# Side-chain replacements in a minibinder against SixA

The target is SixA from Actinomycetota, a phosphohistidine phosphatase. The binding site spans its C-terminal strand, the adjoining loops and a neighbouring helical surface.

Target sequence: MVKNLILIRHGKAEPGSLDQLDEERRLTHQGLDALRAPTGFARGVSLMDDSEREHAQVWVSPAVRTHQTAQALLHVIGERPLVDKGCLWEQDSVAFLDELEQSDAQTVIAVGHIPFMNDMVELLSGACIGFKPGAMAKLSLSDPLQPGCADLSWFVQGPKA

Starting binder sequence: SSLSLSSLSSSARAIYERFGPPIDDVERNRHRRRRRVSIGAGDDTAGKIFLFSSKNRSPRVID

A model of the two together, with the target as the first chain:
């Protein structure tokens, strides 16, 4: 059962256009650079303990911007498989919690979108957190998983643009 | 969506059916010694680190 959950909102993305599917929207160059800078993901990764960093499984919404965000994270935390999760794209809280409950991983990093990230922190911990692009939040989960019972351990607000 | 019960009762009910009931008022009072946390997405929060502890009412903030 997952004990440690790290939630990440994707980095700053370009505006949509009529000629582009929403799932194809990319990070801005500035947005990607901010995630890769020393003041980006390196700060949040430094707050993880060694076991969390070594064994974290990375779940990703199946969109270009969330995959680009996850790849920037892997530059810091080390290469590993990215696992597409449709529930992150659909922002389906029940399906996401069901996936957490069924998982054998101890640590999950999930890369997705708002309002889902804000809503999930509030559902699990009661904290009201507004994620900027590239923000990271760590929750220590209850066993059994129960709304309101998680502890928000730390929050790293998204980097300056 | 927010966890406001008045605005999201169908979502809350679905979660209750799968994961059990929400914390009752007695257990919430025990957990209320943990501070209620609200951090917005304003530009004044950009790049800040917030560290939470059960011992302190407010997070430790690092620029």
């Amino acid at each position: 059962m997952v004990k440690n959950l790290i939630l990440i909102r994707h980095g700053k993305a370009e505006p949509g256009s009529l000629d582009q599917l929403d799932e194809e929207r990319r990070l801005t160059h500035q947005g990607l650079d901010a995630l890769r800078a020393p003041t980006g993901f390196a700060r949040g990764v430094s707050l993880m303990d060694d076991s969390e960093r070594e064994h974290a499984q990375v779940w990703v919404s199946p969109a270009v911007r969330t995959h680009q965000t996850a790849q920037a994270l892997l530059h810091v935390i080390g290469e590993r498989p990215l696992v597409d999760k449709g529930c992150l794209w659909e922002q389906d809280s029940v399906a996401f919690l069901d996936e957490l409950e069924q998982s054998d991983a101890q640590t999950v990093i999930a890369v997705g979108h708002i309002p889902f990230m804000n809503d999930m922190v509030e559902l699990l911990s009661g904290a009201c957190i507004g994620f900027k692009p590239g923000a990271m939040a760590k929750l220590s989960l209850s066993d059994p998983l129960q709304p309101g019972c998680a502890d928000l351990s730390w929050f790293v607000q998204g980097p300056k643009a | 969506s927010s966890l406001s019960l008045s605005s999201l009762s169908s979502s809350a009910r679905a979660i209750y059916e799968r994961f059990g009931p929400p914390i009752d008022d007695v257990e919430r009072n025990r957990h209320r010694r943990r501070r209620r946390v609200s951090i917005g997405a304003g530009d004044d929060t950009a790049g800040k680190i917030f560290l939470f502890s059960s011992k302190n009412r407010s997070p430790r903030v690092i620029d």

The binder has 63 residues, so higher numbers always denote the target; the target's Arg43 and Leu47 are marked as such. Initially, binder residues 47–52 pair with the target strand, a binder loop runs past Cys128–Lys132, and the binder helix lies against Leu97, Asp98 and Leu123.

All structures here are computer models, and the effects on binding are predicted from them rather than measured. Each design is compared with the template, the best binder up to that point.

## R18D and D43K

With R18D and D43K, the design is expected to be a much weaker binder. In the template, helix residue Arg18 forms a salt bridge with Asp98, and loop residue Asp43 forms one with Lys132. Both reversals would put like charges together, a plausible cause, but the variant has no reliable pose and their effects cannot be separated.

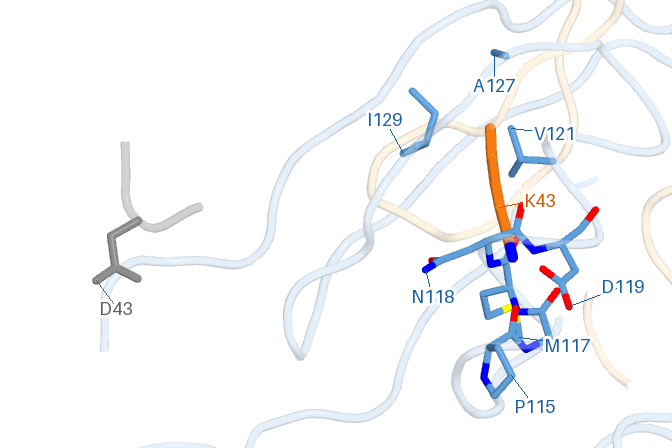
D43K laid onto the template's pose near target Pro115, Asn118, Asp119 and Ile129, with the old side chain gray, the new one orange and target residues blue. The close-ups each come from a single predicted structure, whose polar contacts are dashed; the text goes by what most predictions agree on, which may be fewer bonds.

## S2F and R34E

Combining S2F and R34E leaves predicted stability essentially unchanged. Neither the N-terminal loop position nor the helix position holds a steady target contact before or after, which may explain why an added ring and a reversed charge are tolerated. The starting binder remains the template.

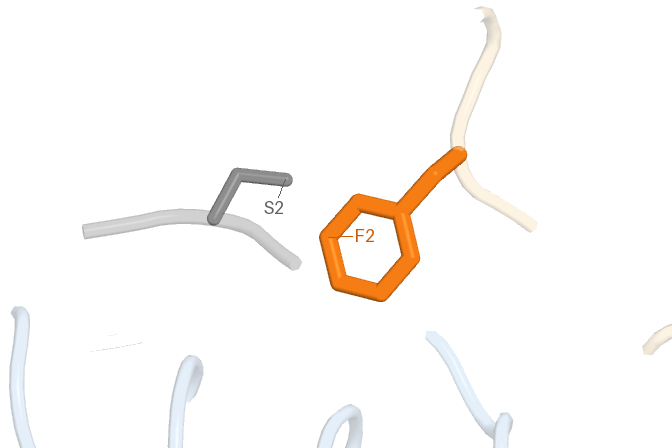
S2F, with the old binder laid onto the new pose and no target residue close enough to draw.

## F50T and D63L

The pair F50T and D63L is predicted to destabilize the complex severely. In the template, strand residue Phe50 pairs with the backbone of Phe155 and packs against it, while terminal Asp63 makes a backbone hydrogen bond to target Arg43. Threonine offers much less nonpolar surface than phenylalanine, but no dependable pose emerges to show which replacement matters.

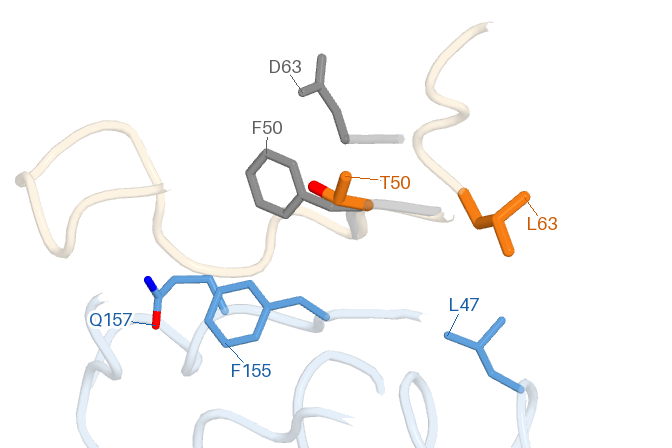
F50T and D63L, with target Leu47, Phe155 and Gln157.

## P22A

P22A is predicted to stabilize the complex. Pro22, in the helix, has no steady target contact, whereas Ala22 packs against Pro147. The pose shifts: Ser11, Ala12 and Ile15 gain contacts with Asp98, while Arg18 and Phe19 leave it and Ile15 leaves Leu123. Proline cannot donate a backbone hydrogen bond, so alanine probably allows a more regular, better-seated helix. This design becomes the template.

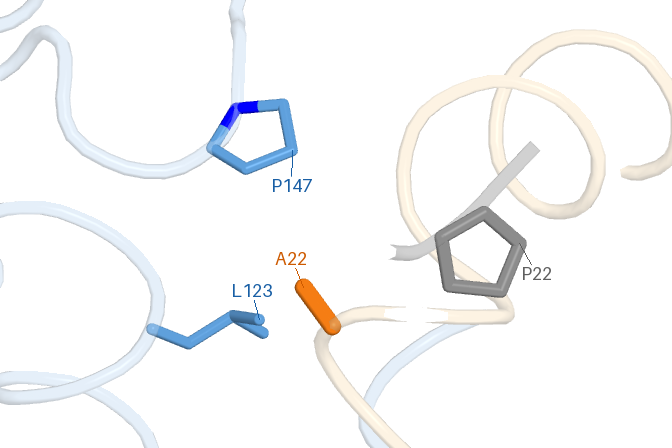
P22A beside target Leu123 and Pro147, with the old binder laid onto the new pose.

## S11T and F52Y

With S11T and F52Y, the design is expected to bind about as well as the template. In the helix, Thr11 keeps serine's hydrogen bond to Asp98 and adds packing against Gln102. In the strand, Tyr52 retains phenylalanine's contacts with Leu152, Ser153 and Trp154. Both replacements preserve the existing chemistry, and neither is carried forward.

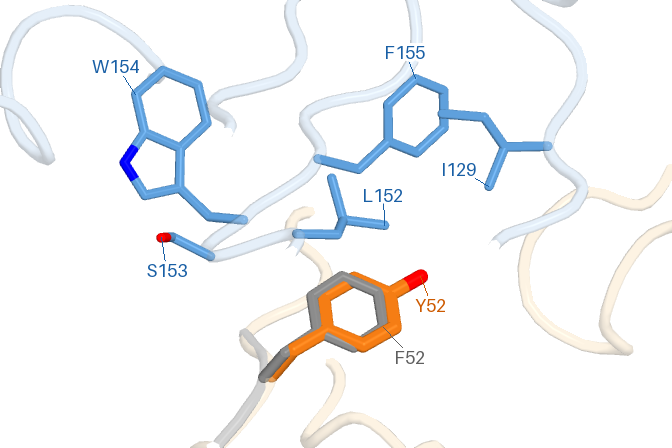
F52Y, with target Ile129 and Leu152–Phe155.

## K48H and D63L

K48H together with D63L has little predicted effect on stability. Strand position 48 pairs with Gln157 through its backbone, which histidine does as lysine did. Leu63 loses the hydrogen bond to target Arg43, so that bond appears dispensable. This points toward F50T as the main cause of the earlier loss, although the template has since changed.

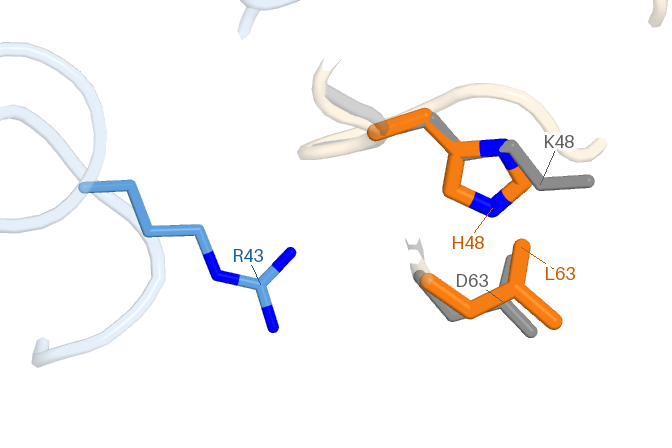
K48H and D63L, with target Arg43.

## A22D and F50K

The design carrying A22D and F50K is expected to be a far weaker binder. Asp22 still packs against Pro147, though it brings a charge to a nonpolar contact. Lys50 keeps the backbone pairing with Phe155 but loses the side-chain packing. Either may contribute, but both designs lacking Phe50 fare badly, suggesting that strand pairing needs the support of this ring.

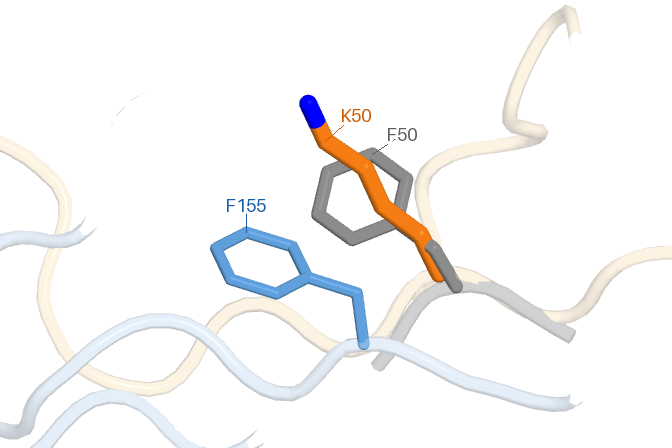
F50K beside target Phe155.

## I23Y

On its own, I23Y is predicted to destabilize the complex. Helix residue Ile23 packs against Ser93 and Leu123, whereas Tyr23 finds no steady partner. The pose shifts, undoing the Asp98 contacts of Ser11, Ala12 and Ile15 and restoring the original Arg18 salt bridge. The larger polar ring probably does not fit where the branched aliphatic side chain sits.

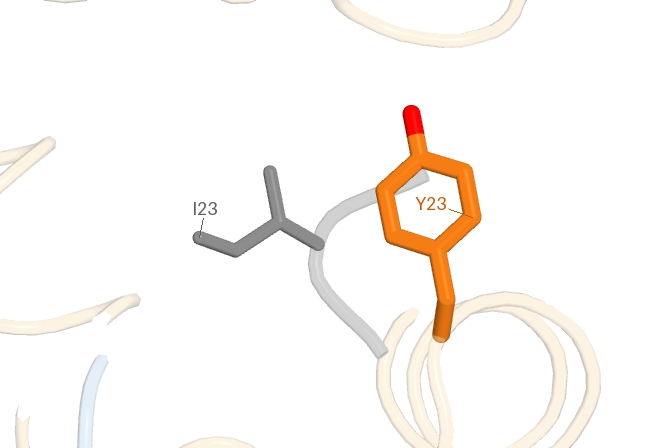
I23Y, with the old binder laid onto the new pose and no target residue near enough to show.

## A12I

The A12I design is expected to be neither a stronger nor a weaker binder. Helix residue Ala12 packs against Asp98, and isoleucine reaches Val94 as well. Binder Tyr16 loses its own contact with Val94, however, so the added bulk may simply exchange one nonpolar contact for another.

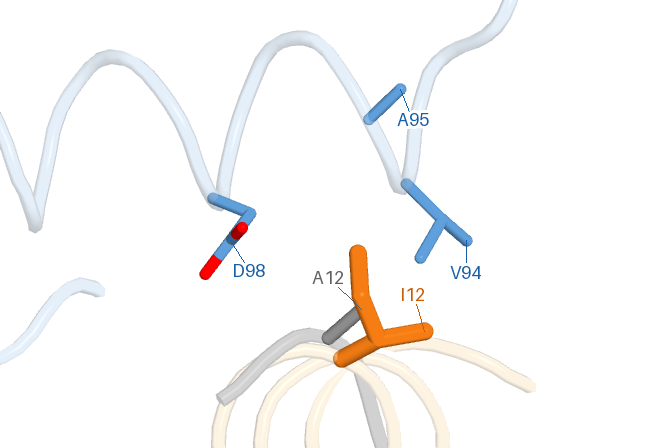
A12I, with target Val94, Ala95 and Asp98.

## S1N and A22R

S1N with A22R gives what is expected to be a weaker binder. Position 1 has no steady contact in either form. Arg22 trades alanine's packing on Pro147 for a salt bridge with Glu101, packing on Pro144 and Gln146, and a hydrogen bond to the Leu145 backbone. However, the pose shifts and Ser11, Ala12 and Ile15 leave Asp98. The new contacts probably come at the expense of how the whole helix sits.

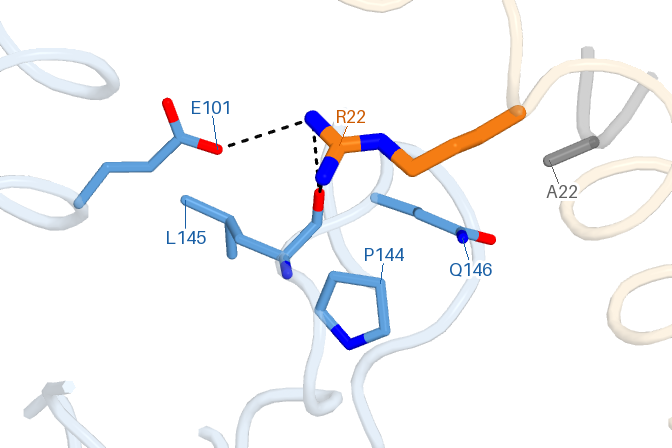
A22R with target Glu101, Pro144, Leu145 and Gln146, the old binder laid onto the new pose.

## F19S and D63R

Together, F19S and D63R are predicted to destabilize the complex greatly. Helix residue Phe19 packs among Leu97, Leu123, Leu124 and Leu145–Pro147; serine retains none of this, and the pose shifts. Arg63 loses the bond to target Arg43, but that loss was tolerated with leucine. Emptying the hydrophobic patch is the likelier cause, although the added positive charge could contribute.

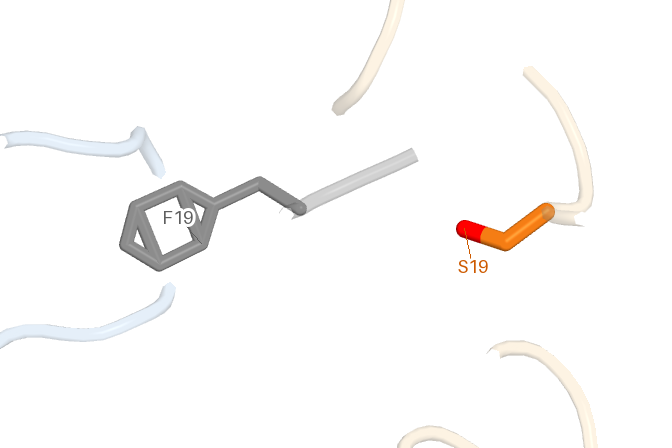
F19S, with the old binder laid onto the new pose and no target residue within drawing range.

## F19L and V37L

Predicted stability is about the same with F19L and V37L. Leu19 keeps the contacts with Leu145–Pro147 but no longer reaches Leu97, Leu123 or Leu124. In the loop, Leu37 loses valine's packing against Ile129, while nearby Ile39 gains a backbone hydrogen bond to Cys128. Partial hydrophobic coverage at position 19 appears sufficient.

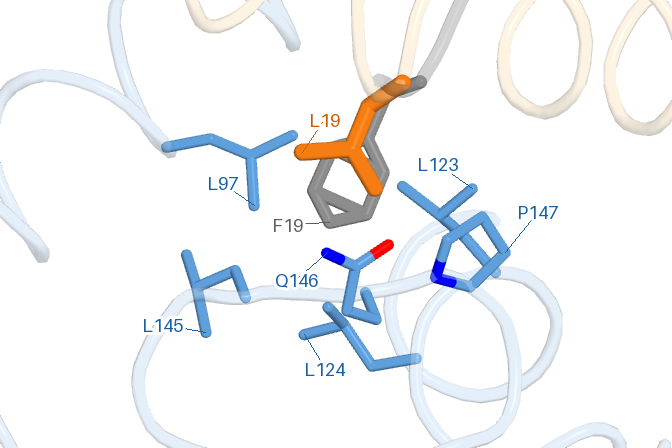
F19L, with target Leu97, Leu123, Leu124 and Leu145–Pro147.

## F19L

F19L alone is expected to match the template as a binder. Leucine again covers only Leu145–Pro147, and binder Arg18 gains packing against Gln146. The tolerance therefore does not depend on V37L. Set against the serine design, this suggests that nonpolar bulk matters more here than aromaticity. Phe19 is retained.

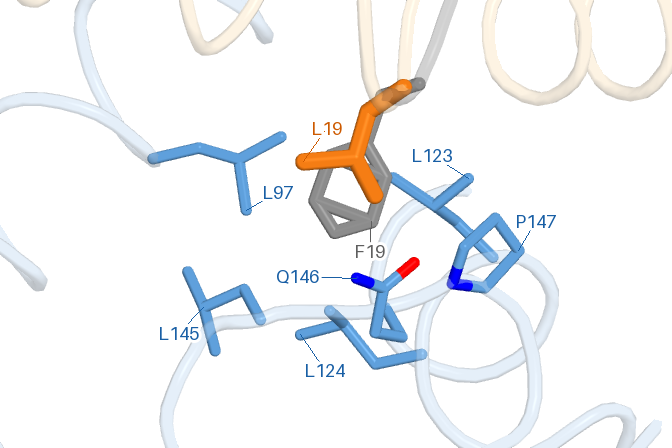
F19L as a single replacement, with target Leu97, Leu123, Leu124 and Leu145–Pro147.

## R36A

R36A is predicted to be neutral for the complex. Arg36, at the end of the helix, forms a salt bridge with Glu122 and packs against Cys128; alanine does neither. Ile39 gains backbone hydrogen bonds to Cys128 and Gly130, which may compensate, or the salt bridge may contribute little.

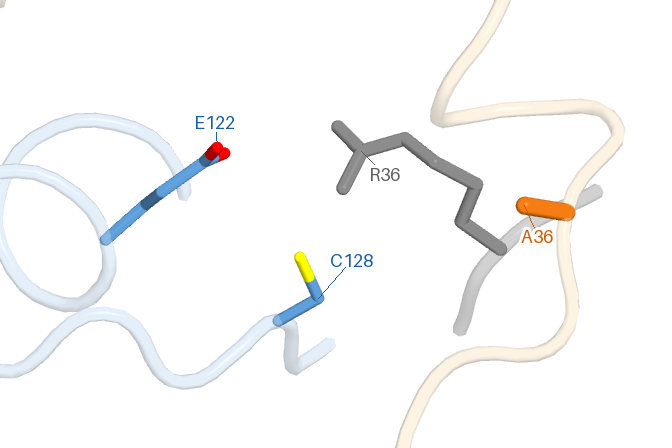
R36A, with target Glu122 and Cys128.

## I39Y and K48L

With I39Y and K48L, expected binding strength hardly moves. Loop residue Tyr39 packs against Ile129 as isoleucine does, and Ser38 gains a backbone hydrogen bond to Cys128. Leu48 keeps the pairing with Gln157, again consistent with a position that works through its main chain.

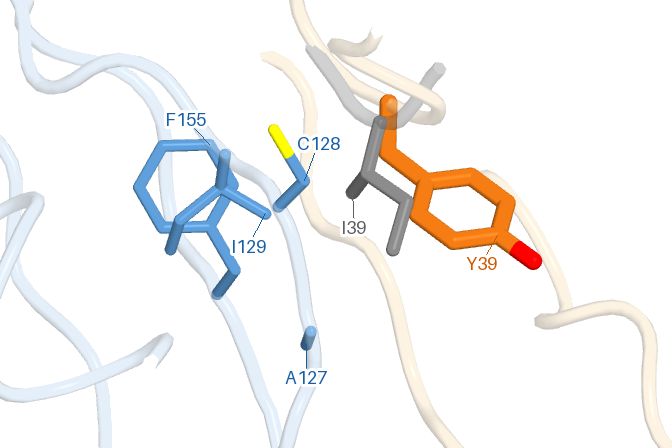
I39Y, with target Ala127, Cys128, Ile129 and Phe155.

## R18L

Introducing R18L is predicted neither to stabilize nor to destabilize the complex. In this template, Arg18 forms a salt bridge with Glu101 and a hydrogen bond to the Leu145 backbone. Leucine gives up both and packs against Pro147 instead. Nonpolar packing can apparently stand in for these polar contacts.

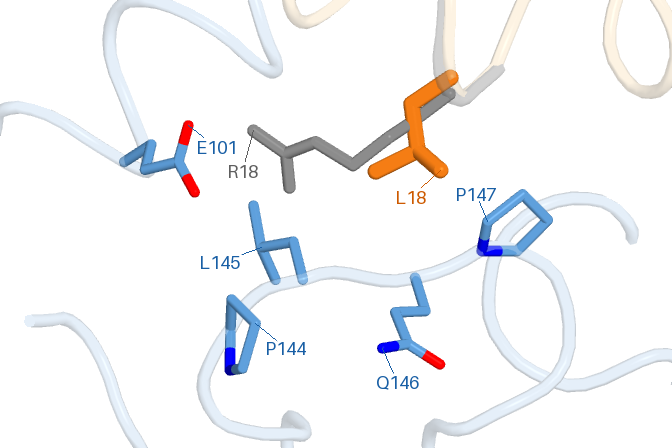
R18L, with target Glu101 and Pro144–Pro147.

## A12E

A12E yields a design expected to bind much like the template. Glu12 adds Val94 to alanine's contact with Asp98, while binder Tyr16 loses Val94, as happens with isoleucine. Its carboxylate lies close to that of Asp98, yet no net penalty appears, perhaps because packing offsets the repulsion.

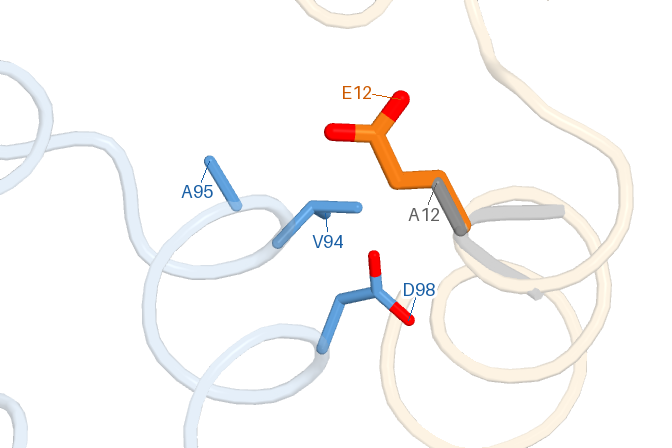
A12E, with target Val94, Ala95 and Asp98.

## S4D and A12Q

The design with S4D and A12Q is expected to be a stronger binder. Position 4, in the N-terminal loop, has no steady contact before or after. Gln12 extends alanine's packing from Asp98 to Val94 without glutamate's charge, and binder Ser38 and Ile39 gain backbone hydrogen bonds to Cys128. Ile12 and Glu12 pack similarly without benefit, so the contacts do not fully explain the gain, and neither replacement can be credited alone. This design becomes the template.

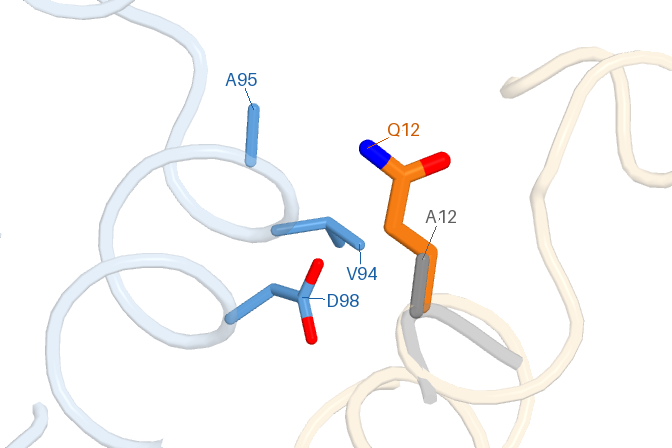
A12Q, with target Val94, Ala95 and Asp98.

## L8V and F52Y

L8V combined with F52Y is predicted to destabilize the complex. Loop residue Leu8 only grazes Val94, and valine loses that touch, while Tyr52 keeps the strand contacts of Phe52. Elsewhere, Ile39, Gly40 and Ala41 lose contacts with Cys128, Gln157 and Gly130, respectively. F52Y was tolerated alongside S11T in the previous template, which hints at L8V, but the local contacts do not account for the loss. The template is kept.

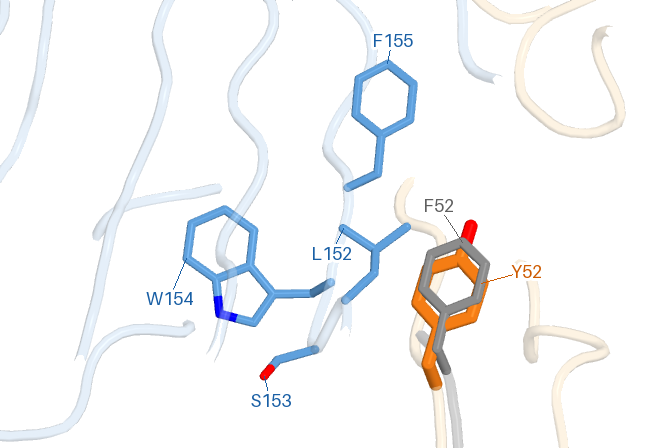
F52Y, with target Leu152–Phe155.

## Combined S4D, A12Q and P22A

The best design overall carries P22A, S4D and A12Q. It is expected to be a much stronger binder than the starting sequence, and its interface is modelled with confidence.

Final binder sequence: SSLDLSSLSSSQRAIYERFGPAIDDVERNRHRRRRRVSIGAGDDTAGKIFLFSSKNRSPRVID

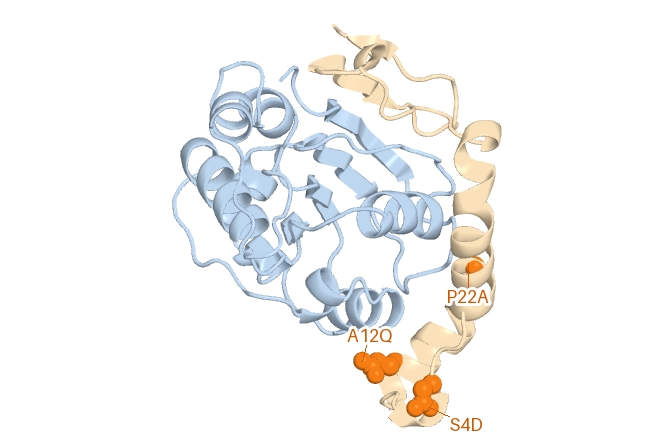
The whole final complex, with the target pale blue, the binder pale orange and the side chains that differ from the start as orange spheres.

## What the predictions favor at this site

The predictions favor a binder that pairs a strand with target Ser153–Gly158 and seats a helix beside it. On the strand, Phe50 against Phe155 appears central, since both designs with a polar residue there fare very poorly, although each carries a second replacement. Position 48 accepts varied side chains. Position 52 packs with either aromatic ring tried, with no predicted advantage for tyrosine. Ile49 and Leu51 add packing against target Val156 and Leu47 but are untested.

On the helix, the models favor phenylalanine or leucine at 19 against Leu145–Pro147, alanine at 22 against Pro147, and isoleucine at 23 against Ser93 and Leu123. The preferred pose brings Ser11, residue 12 and Ile15 to Asp98, and glutamine at 12 is favored in combination with Asp4. In the loop, Ile39 or Tyr39 covers Ile129, and the best design also pairs this backbone with Cys128 and Gly130.

The predictions argue against proline or charged residues at 22, tyrosine at 23, and small polar residues at 19 or 50. Reversing the charges at 18 and 43 together is also disfavored, as is combining L8V with F52Y. The polar contacts of Arg18, Arg36 and Asp63 each appear replaceable, and new ones are not expected to help if they displace the helix.